Mutating a nanobody against an IPT/TIG domain

The target was an IPT/TIG domain-containing protein from Euteleostomi: MATPCIKAISPSEGWTTGGATVIIIGDNFFDGLQVIFGTMLVWSELITPHAIRVQTPPRHIPGVVEVTLSYKSKQFCKGTPGRFIYTVKVQAQLF

The starting nanobody, numbered sequentially along its chain, was: QVQLQESGGGLVQPGGSLRLSCAASGSTSRFNVMGWYRQDPGKGRELVALITIDRITDYAGSVKGRFTISRDNAKNTVYLEMSSLKPEDTAVYYCNADRRGPSGRAERFWGQGTQVTVSS

Co-folded model of the target and the binder:
Amino acid sequence: MATPCIKAISPSEGWTTGGATVIIIGDNFFDGLQVIFGTMLVWSELITPHAIRVQTPPRHIPGVVEVTLSYKSKQFCKGTPGRFIYTVKVQAQLF
Amino acid sequence: QVQLQESGGGLVQPGGSLRLSCAASGSTSRFNVMGWYRQDPGKGRELVALITIDRITDYAGSVKGRFTISRDNAKNTVYLEMSSLKPEDTAVYYCNADRRGPSGRAERFWGQGTQVTVSS
């Protein structure tokens, strides 16, 4: 049985308010595989065995989190864990 | 406000080629992901291909090697080059795009669809 792994996350940045669509690209994904942003389990949509769509969870502080996969308490990862960078939206920057 | 307009569908013989285009209007920001889904009557929509803003792609197994997705970020347009078409590819093809809205939350948009018919 081949082990799920992450190859890429796109985009790899988003605001701390969450809710941005992110595509997780990898291998051996299956229905029920859990996606975790840092310590936050997120609702995910399996698109293909190579792609999962998520909406990013909100986070109180900016910074880098690891994006990992698990199923029934078992971590499935053959590649590097994903990295996602939370940034604070600068309100005055555009409006 | 945001509108997605597909074009390029039509009737083609098996083994033929088509190029679908989808132009987005009414958006001041680019889309995190754009893609193509297709639907047979009485069935749900299935992914054909997706492409992220960083041009990372994924394809349904049934079309990999025959279809190529690409995007022009300056024009907010996504393309699907379809070759070696089979009768099984007959469907309504829908453009899909997701962008980050003003609060950072995803907004998902769909086009009206374009018919592709592959018939001998």

All structures and effects described here are predictions from models, and none has been checked by experiment.

The first design combined the nanobody mutations Y59F, R100Q and R105G, which together were expected to help. In CDR3, R100 had packed on target W15. Glutamine kept that contact, added packing on target G19 and A20, and hydrogen-bonded to the backbone of target G18. A neutral amide plausibly suited this glycine-rich loop, where backbone offers much of the available grip. Positions 59 and 105 only grazed the target, though no mutation was tried alone. This became the working design.

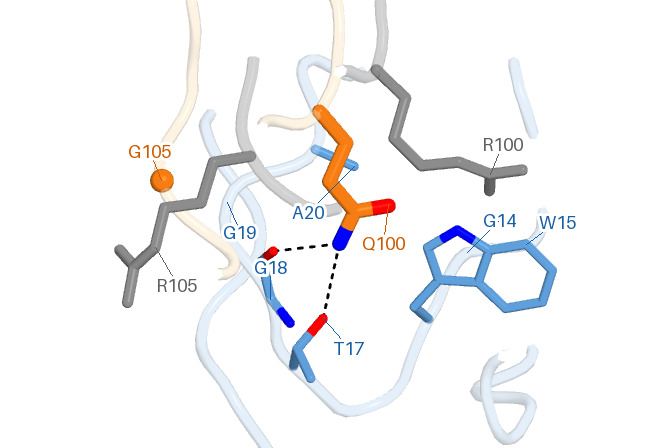
R100Q and R105G near target W15, G18, G19 and A20, with old side chains gray, new ones orange and target residues blue. In every panel, a dashed line is a polar contact in that particular model; only those that persist from model to model count as bonds in the text.

G104T with R108L was expected to hurt badly, and neither was kept. G104 had made a backbone hydrogen bond with target G19, while R108 had formed a salt bridge with target E45, despite lying near the like charge of target R53. Both bonds vanished as the nanobody took a different pose, with L108 against target I47.

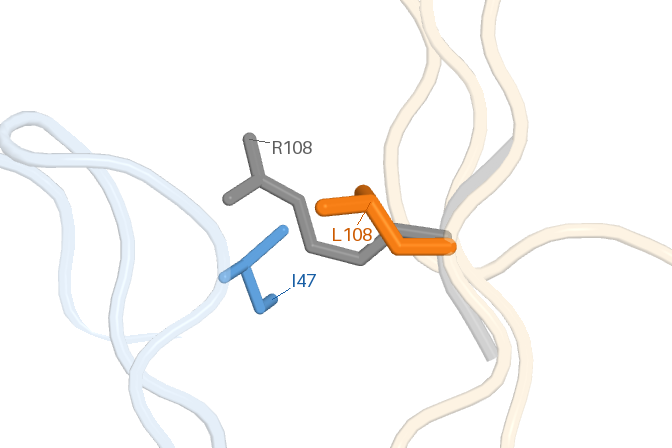
R108L beside target I47, with the old binder laid onto the new pose.

The pair L50S and T52E was also expected to hurt greatly. In CDR2, L50 had rested on target I23, and T52 had packed on target S10 and I23 while hydrogen-bonding to S10. The variant could not be placed with confidence. Removing a hydrophobic side chain and adding a charge beside an isoleucine may both have been costly.

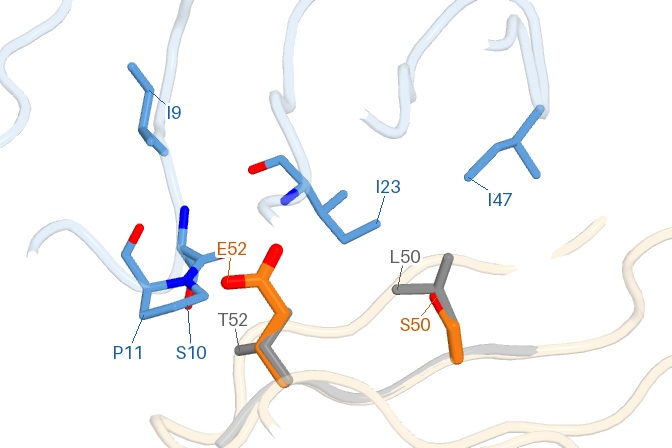
T52E and L50S near target S10, I23 and I47, laid onto the earlier pose.

For D98S, P102I and G104K, the expectation was again that they would hurt severely. D98 had packed on target T21 and formed a salt bridge with target R53, which serine cannot do. P102 had no steady contact, but replacing it and G104 could have reshaped CDR3. No reliable pose emerged to tell these possibilities apart.

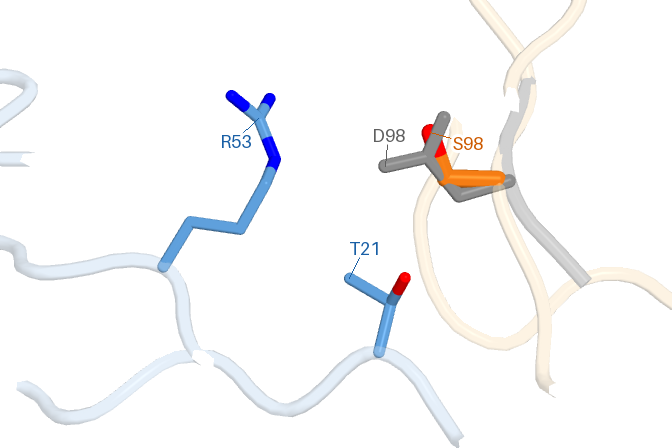
D98S near target T21 and R53, laid onto the earlier pose.

L50V, D58T and G104H were together expected to hurt a great deal. The shorter V50 no longer reached target I23. T58 still packed on target A51 but lacked the aspartate's hydrogen bonds to target T48 and H50, and H104 merely brushed target G19. The pose shifted, and R108 lost its salt bridge with target E45.

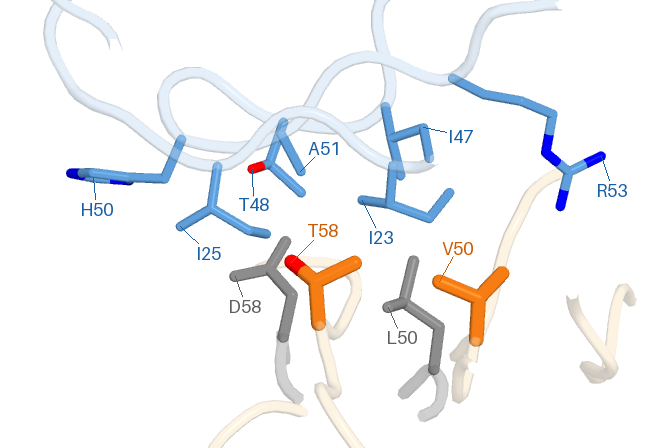
D58T and L50V near target I23, T48, H50 and A51.

T52S and R108K were expected to hurt heavily, leaving no dependable pose. Serine retains the hydroxyl that bonded to target S10 but lacks threonine's methyl group. Lysine retains the charge that paired with target E45 but has less reach and fewer hydrogen-bond donors. Shape may therefore have mattered at one or both positions.

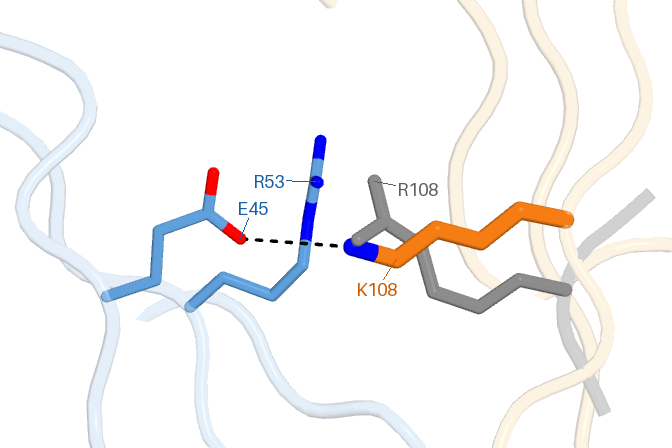
R108K near target E45 and R53.

The combination of D98R, A106T and R108Y was expected to hurt sharply and gave no trustworthy pose. D98R put a positive charge where aspartate had paired with target R53, and R108Y removed the partner of target E45. A106 had lain against target Q55 with its backbone bonded to target G19, perhaps leaving little room for a branched side chain.

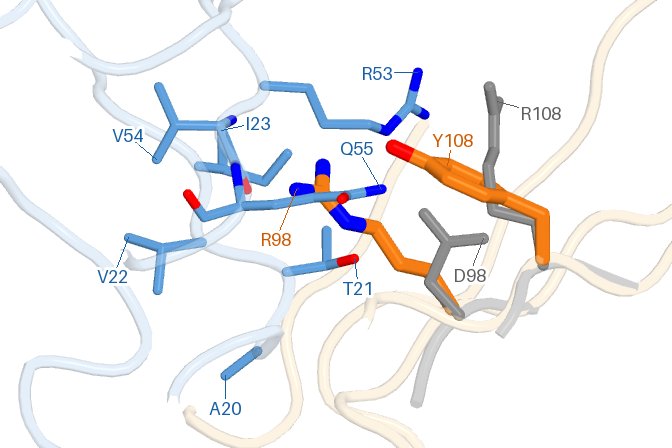
D98R and R108Y near target T21, R53 and Q55, laid onto the earlier pose.

Next came R30S and D54E, which were expected to help. Position 30 made no steady contact in either form. D54 had hydrogen-bonded only to target S10, whereas the longer glutamate also reached the side chain and backbone of target S12 and packed on target P11. That extra reach was the likelier source of the gain. Elsewhere, D98 gained a hydrogen bond to target T21. Both mutations entered the working design.

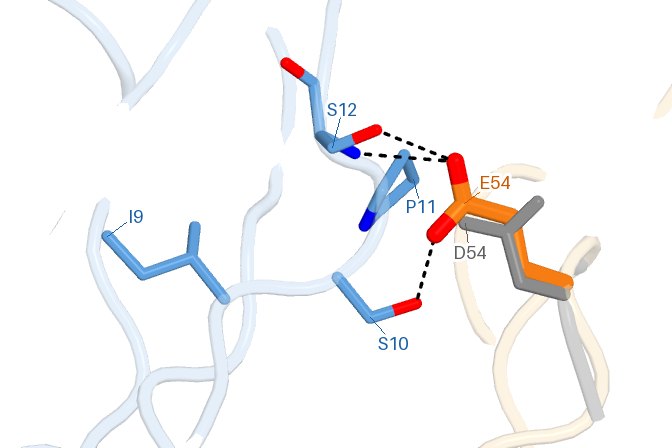
D54E beside target S10, P11 and S12.

V33I, I53A, F59H and G104P were expected to hurt considerably. In a different pose, I33 touched target I23 but not T21, where valine had touched both. A53 lost the isoleucine's packing on target P11, and H59 made no steady contact. Proline has no backbone NH and restricts the loop, which may explain why position 104 lost its bond with target G19.

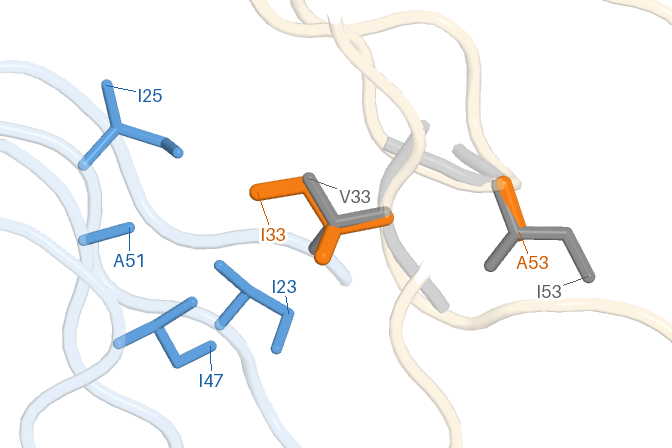
V33I and I53A with target I23, I25 and I47, the old binder laid onto the new pose.

With D98P and G105R, the design was expected to be hurt, though more moderately. Proline could not supply the hydrogen bond from D98 to target T21 and instead lay on target I47 in a changed pose. The restored R105 only skimmed target E45, so neither new contact appeared to make up for the loss.

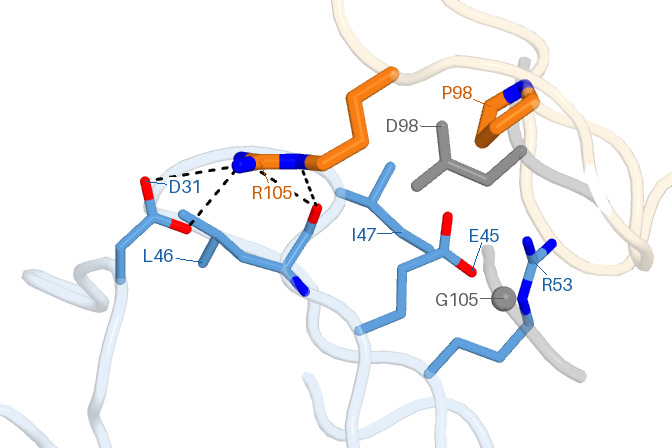
D98P and G105R near target E45, I47 and R53, with the old binder laid onto the new pose.

N32P, V33T and I53V were expected to hurt a lot, and the pose became uncertain. N32 had packed on target P11 and hydrogen-bonded to the backbone of target T21. V33 had covered target T21 and I23, and I53 had also met target P11. The mutations removed an amide, added polarity and shortened a side chain, all around one small patch.

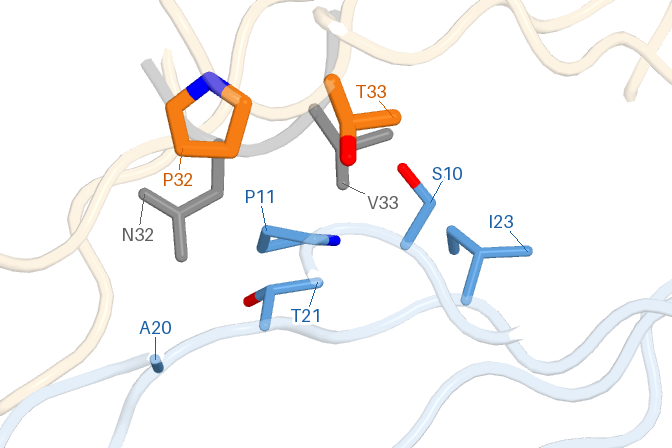
N32P and V33T near target P11, T21 and I23.

S29F, V33I, D58V and A106S were, as a group, expected to help. I33 added target P11 to the valine's contacts with T21 and I23, so its earlier poor showing probably reflected the accompanying mutations. S106 kept the backbone bond with target G19, and its small hydroxyl added hydrogen bonds to target T21 and Q55. F29 made no steady contact. V58 retained packing on target A51 but gave up hydrogen bonds to target T48 and H50, which were apparently dispensable here.

Nearby, Q100 gained a bond to the backbone of target W15 and G105 one to that of target G18, while N32 lost its bond to target T21. All four mutations were carried into the working design, with the credit undivided.

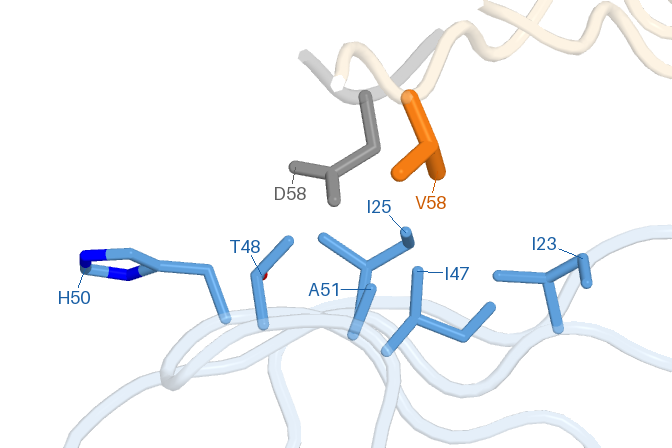
D58V near target I25, T48, H50 and A51.

L50Y, S103R, G104L and G105H were expected to hurt markedly. Y50 still packed on target I23 and also met target R53, but the framework residue Y37 lost its hydrogen bond to that arginine. R103 hardly touched the target, L104 lay on target P58, and H105 lost the glycine's backbone bond with target G18. Added contacts, including a salt bridge from D98 to target R53, did not compensate.

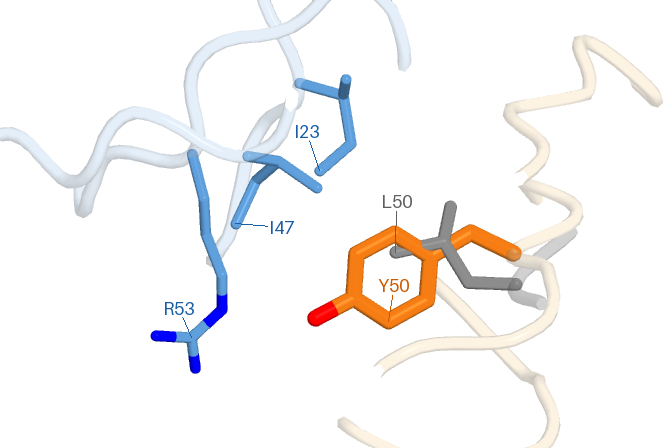
L50Y near target I23, I47 and R53.

The set L50W, S103D, G105N and S106Y was likewise expected to hurt badly, with no credible pose. Tryptophan brought much more bulk to the contact with target I23. The other mutations altered the loop tip that had held target G18 and G19, where tyrosine was probably too large to copy serine's bonds.

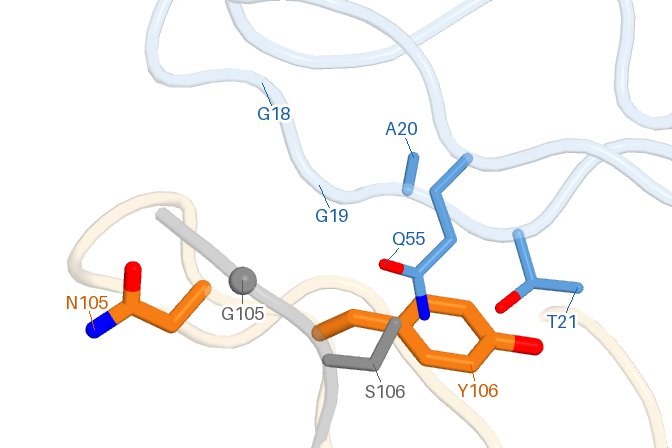
S106Y and G105N near target G18, G19, T21 and Q55, laid onto the earlier pose.

T52K plus S106L was expected to hurt strongly, and the model could not settle on a pose. Each replaced a small hydroxyl-bearing residue with a larger one, presumably sacrificing the hydrogen bonds from T52 to target S10 and from S106 to target T21 and Q55.

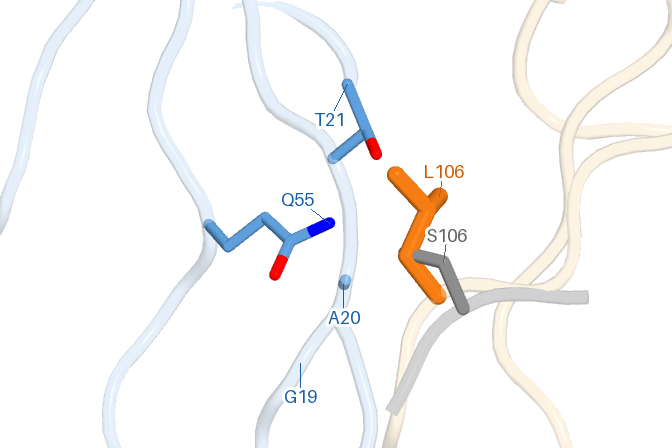
S106L near target G19, T21 and Q55, laid onto the earlier pose.

Q100N and S106H were expected to hurt substantially. Asparagine, one carbon shorter than glutamine, bonded to the backbone of target A20 instead of W15 and G18, and it lost the packing on W15. H106 lay on target Q55 without any of serine's hydrogen bonds. G105 also let go of target G18, suggesting that these loop contacts depended on one another.

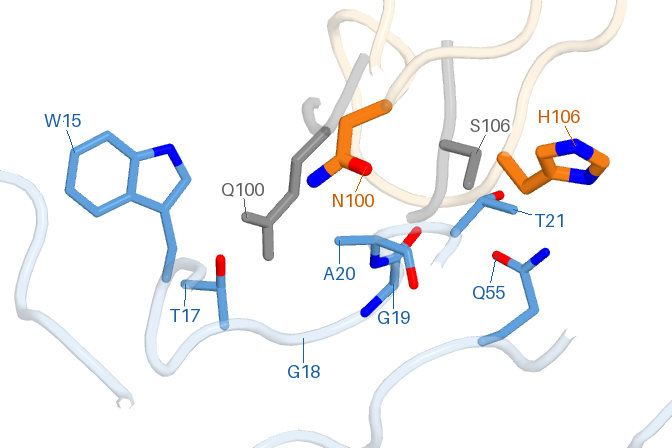
Q100N and S106H near target W15, G18, A20 and Q55.

D98Y, G101L, G104S and G105L were expected to hurt severely and yielded no convincing pose. Tyrosine displaced the aspartate bonded to target T21. The three glycines had lain along target W15, T17 and G18, and giving them side chains may have prevented CDR3 from bending to that surface.

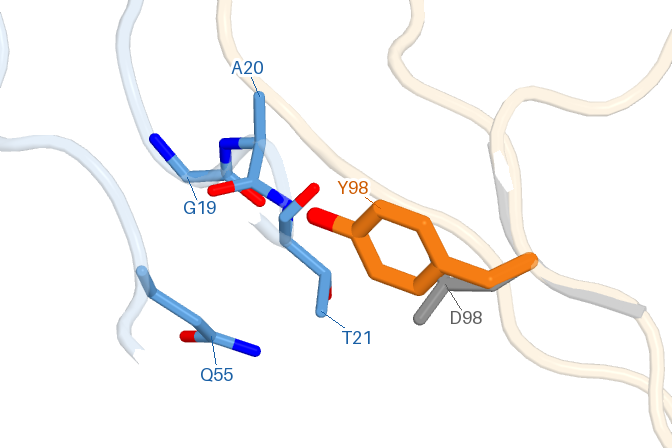
D98Y near target G19, A20, T21 and Q55, laid onto the earlier pose.

Together, L50M, E54L and R108S were expected to hurt greatly. M50 packed on target I23 and I47, and S108 removed a like charge near target R53, both seemingly reasonable changes. However, L54 could not make the glutamate's hydrogen bonds to target S10 and S12, and I33 and T52 lost contact with target P11. These losses offered the likeliest explanation.

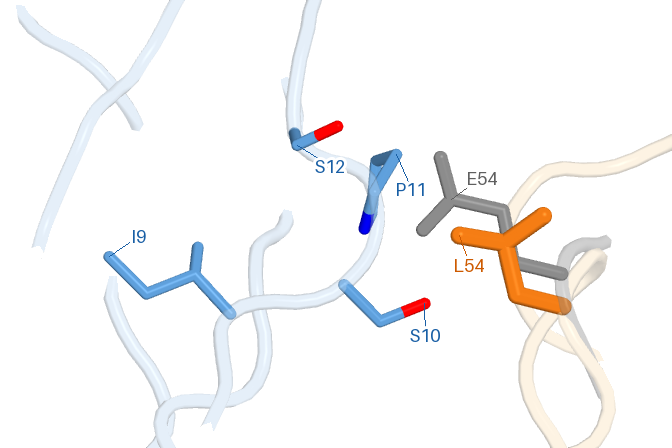
E54L beside target S10, P11 and S12.

L50F, T52V and P102E were also expected to hurt by a wide margin. F50 added packing on target I47, and E102 only grazed target K89. Valine resembles threonine in shape but lacks its hydroxyl, so V52 packed on target S10 and I23 without the hydrogen bond to S10. E54 lost its bonds to target S12, and I33 left target P11. Extra hydrophobic contact again seemed a poor trade for polar bonds.

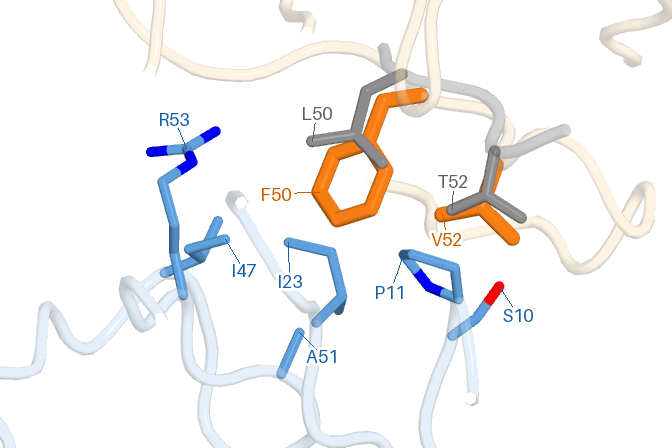
T52V and L50F near target S10, P11, I23 and I47.

The best design overall thus carried S29F, R30S, V33I, D54E, D58V, Y59F, R100Q, R105G and A106S. Its predicted interface was confident, and the mutations were expected to help greatly relative to the start. Its sequence was: QVQLQESGGGLVQPGGSLRLSCAASGSTFSFNIMGWYRQDPGKGRELVALITIERITVFAGSVKGRFTISRDNAKNTVYLEMSSLKPEDTAVYYCNADRQGPSGGSERFWGQGTQVTVSS

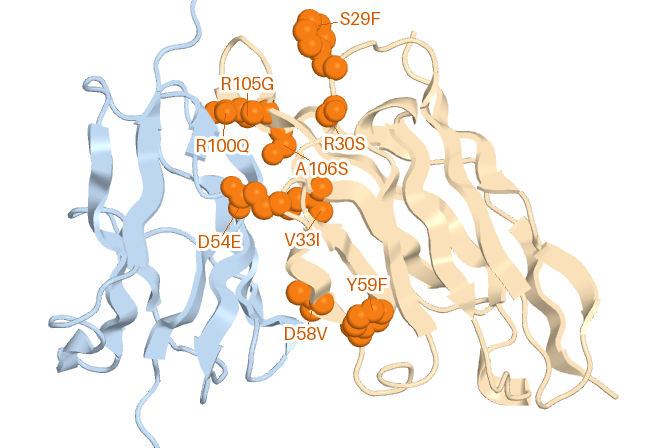
The final complex, with the target pale blue, the binder pale orange and side chains that differ from the start as orange spheres.

The predictions favored a binder that gripped two polar regions of the target with a modest hydrophobic patch between them. At target S10 to S12, they favored the hydroxyl of T52 and the long carboxylate of E54. At target W15 to T21 and Q55, they favored the long amide of Q100, a small hydroxyl at 106, aspartate at 98 and glycines at 104 and 105. In between, I33 and L50 covered target P11, T21 and I23, assisted by N32 on P11. I56 and V58 packed on target I25 and A51, and Y37 hydrogen-bonded to target R53.

The predictions disfavored bulk at the CDR3 tip, loss of the hydrogen-bonding groups at 52, 54 and 98, and both smaller and larger replacements for L50. Every design that replaced R108 also fared much worse, although its final contact, a like charge near target R53, did not explain why. Because mutations always came in groups, these preferences remained inferences about the individual positions.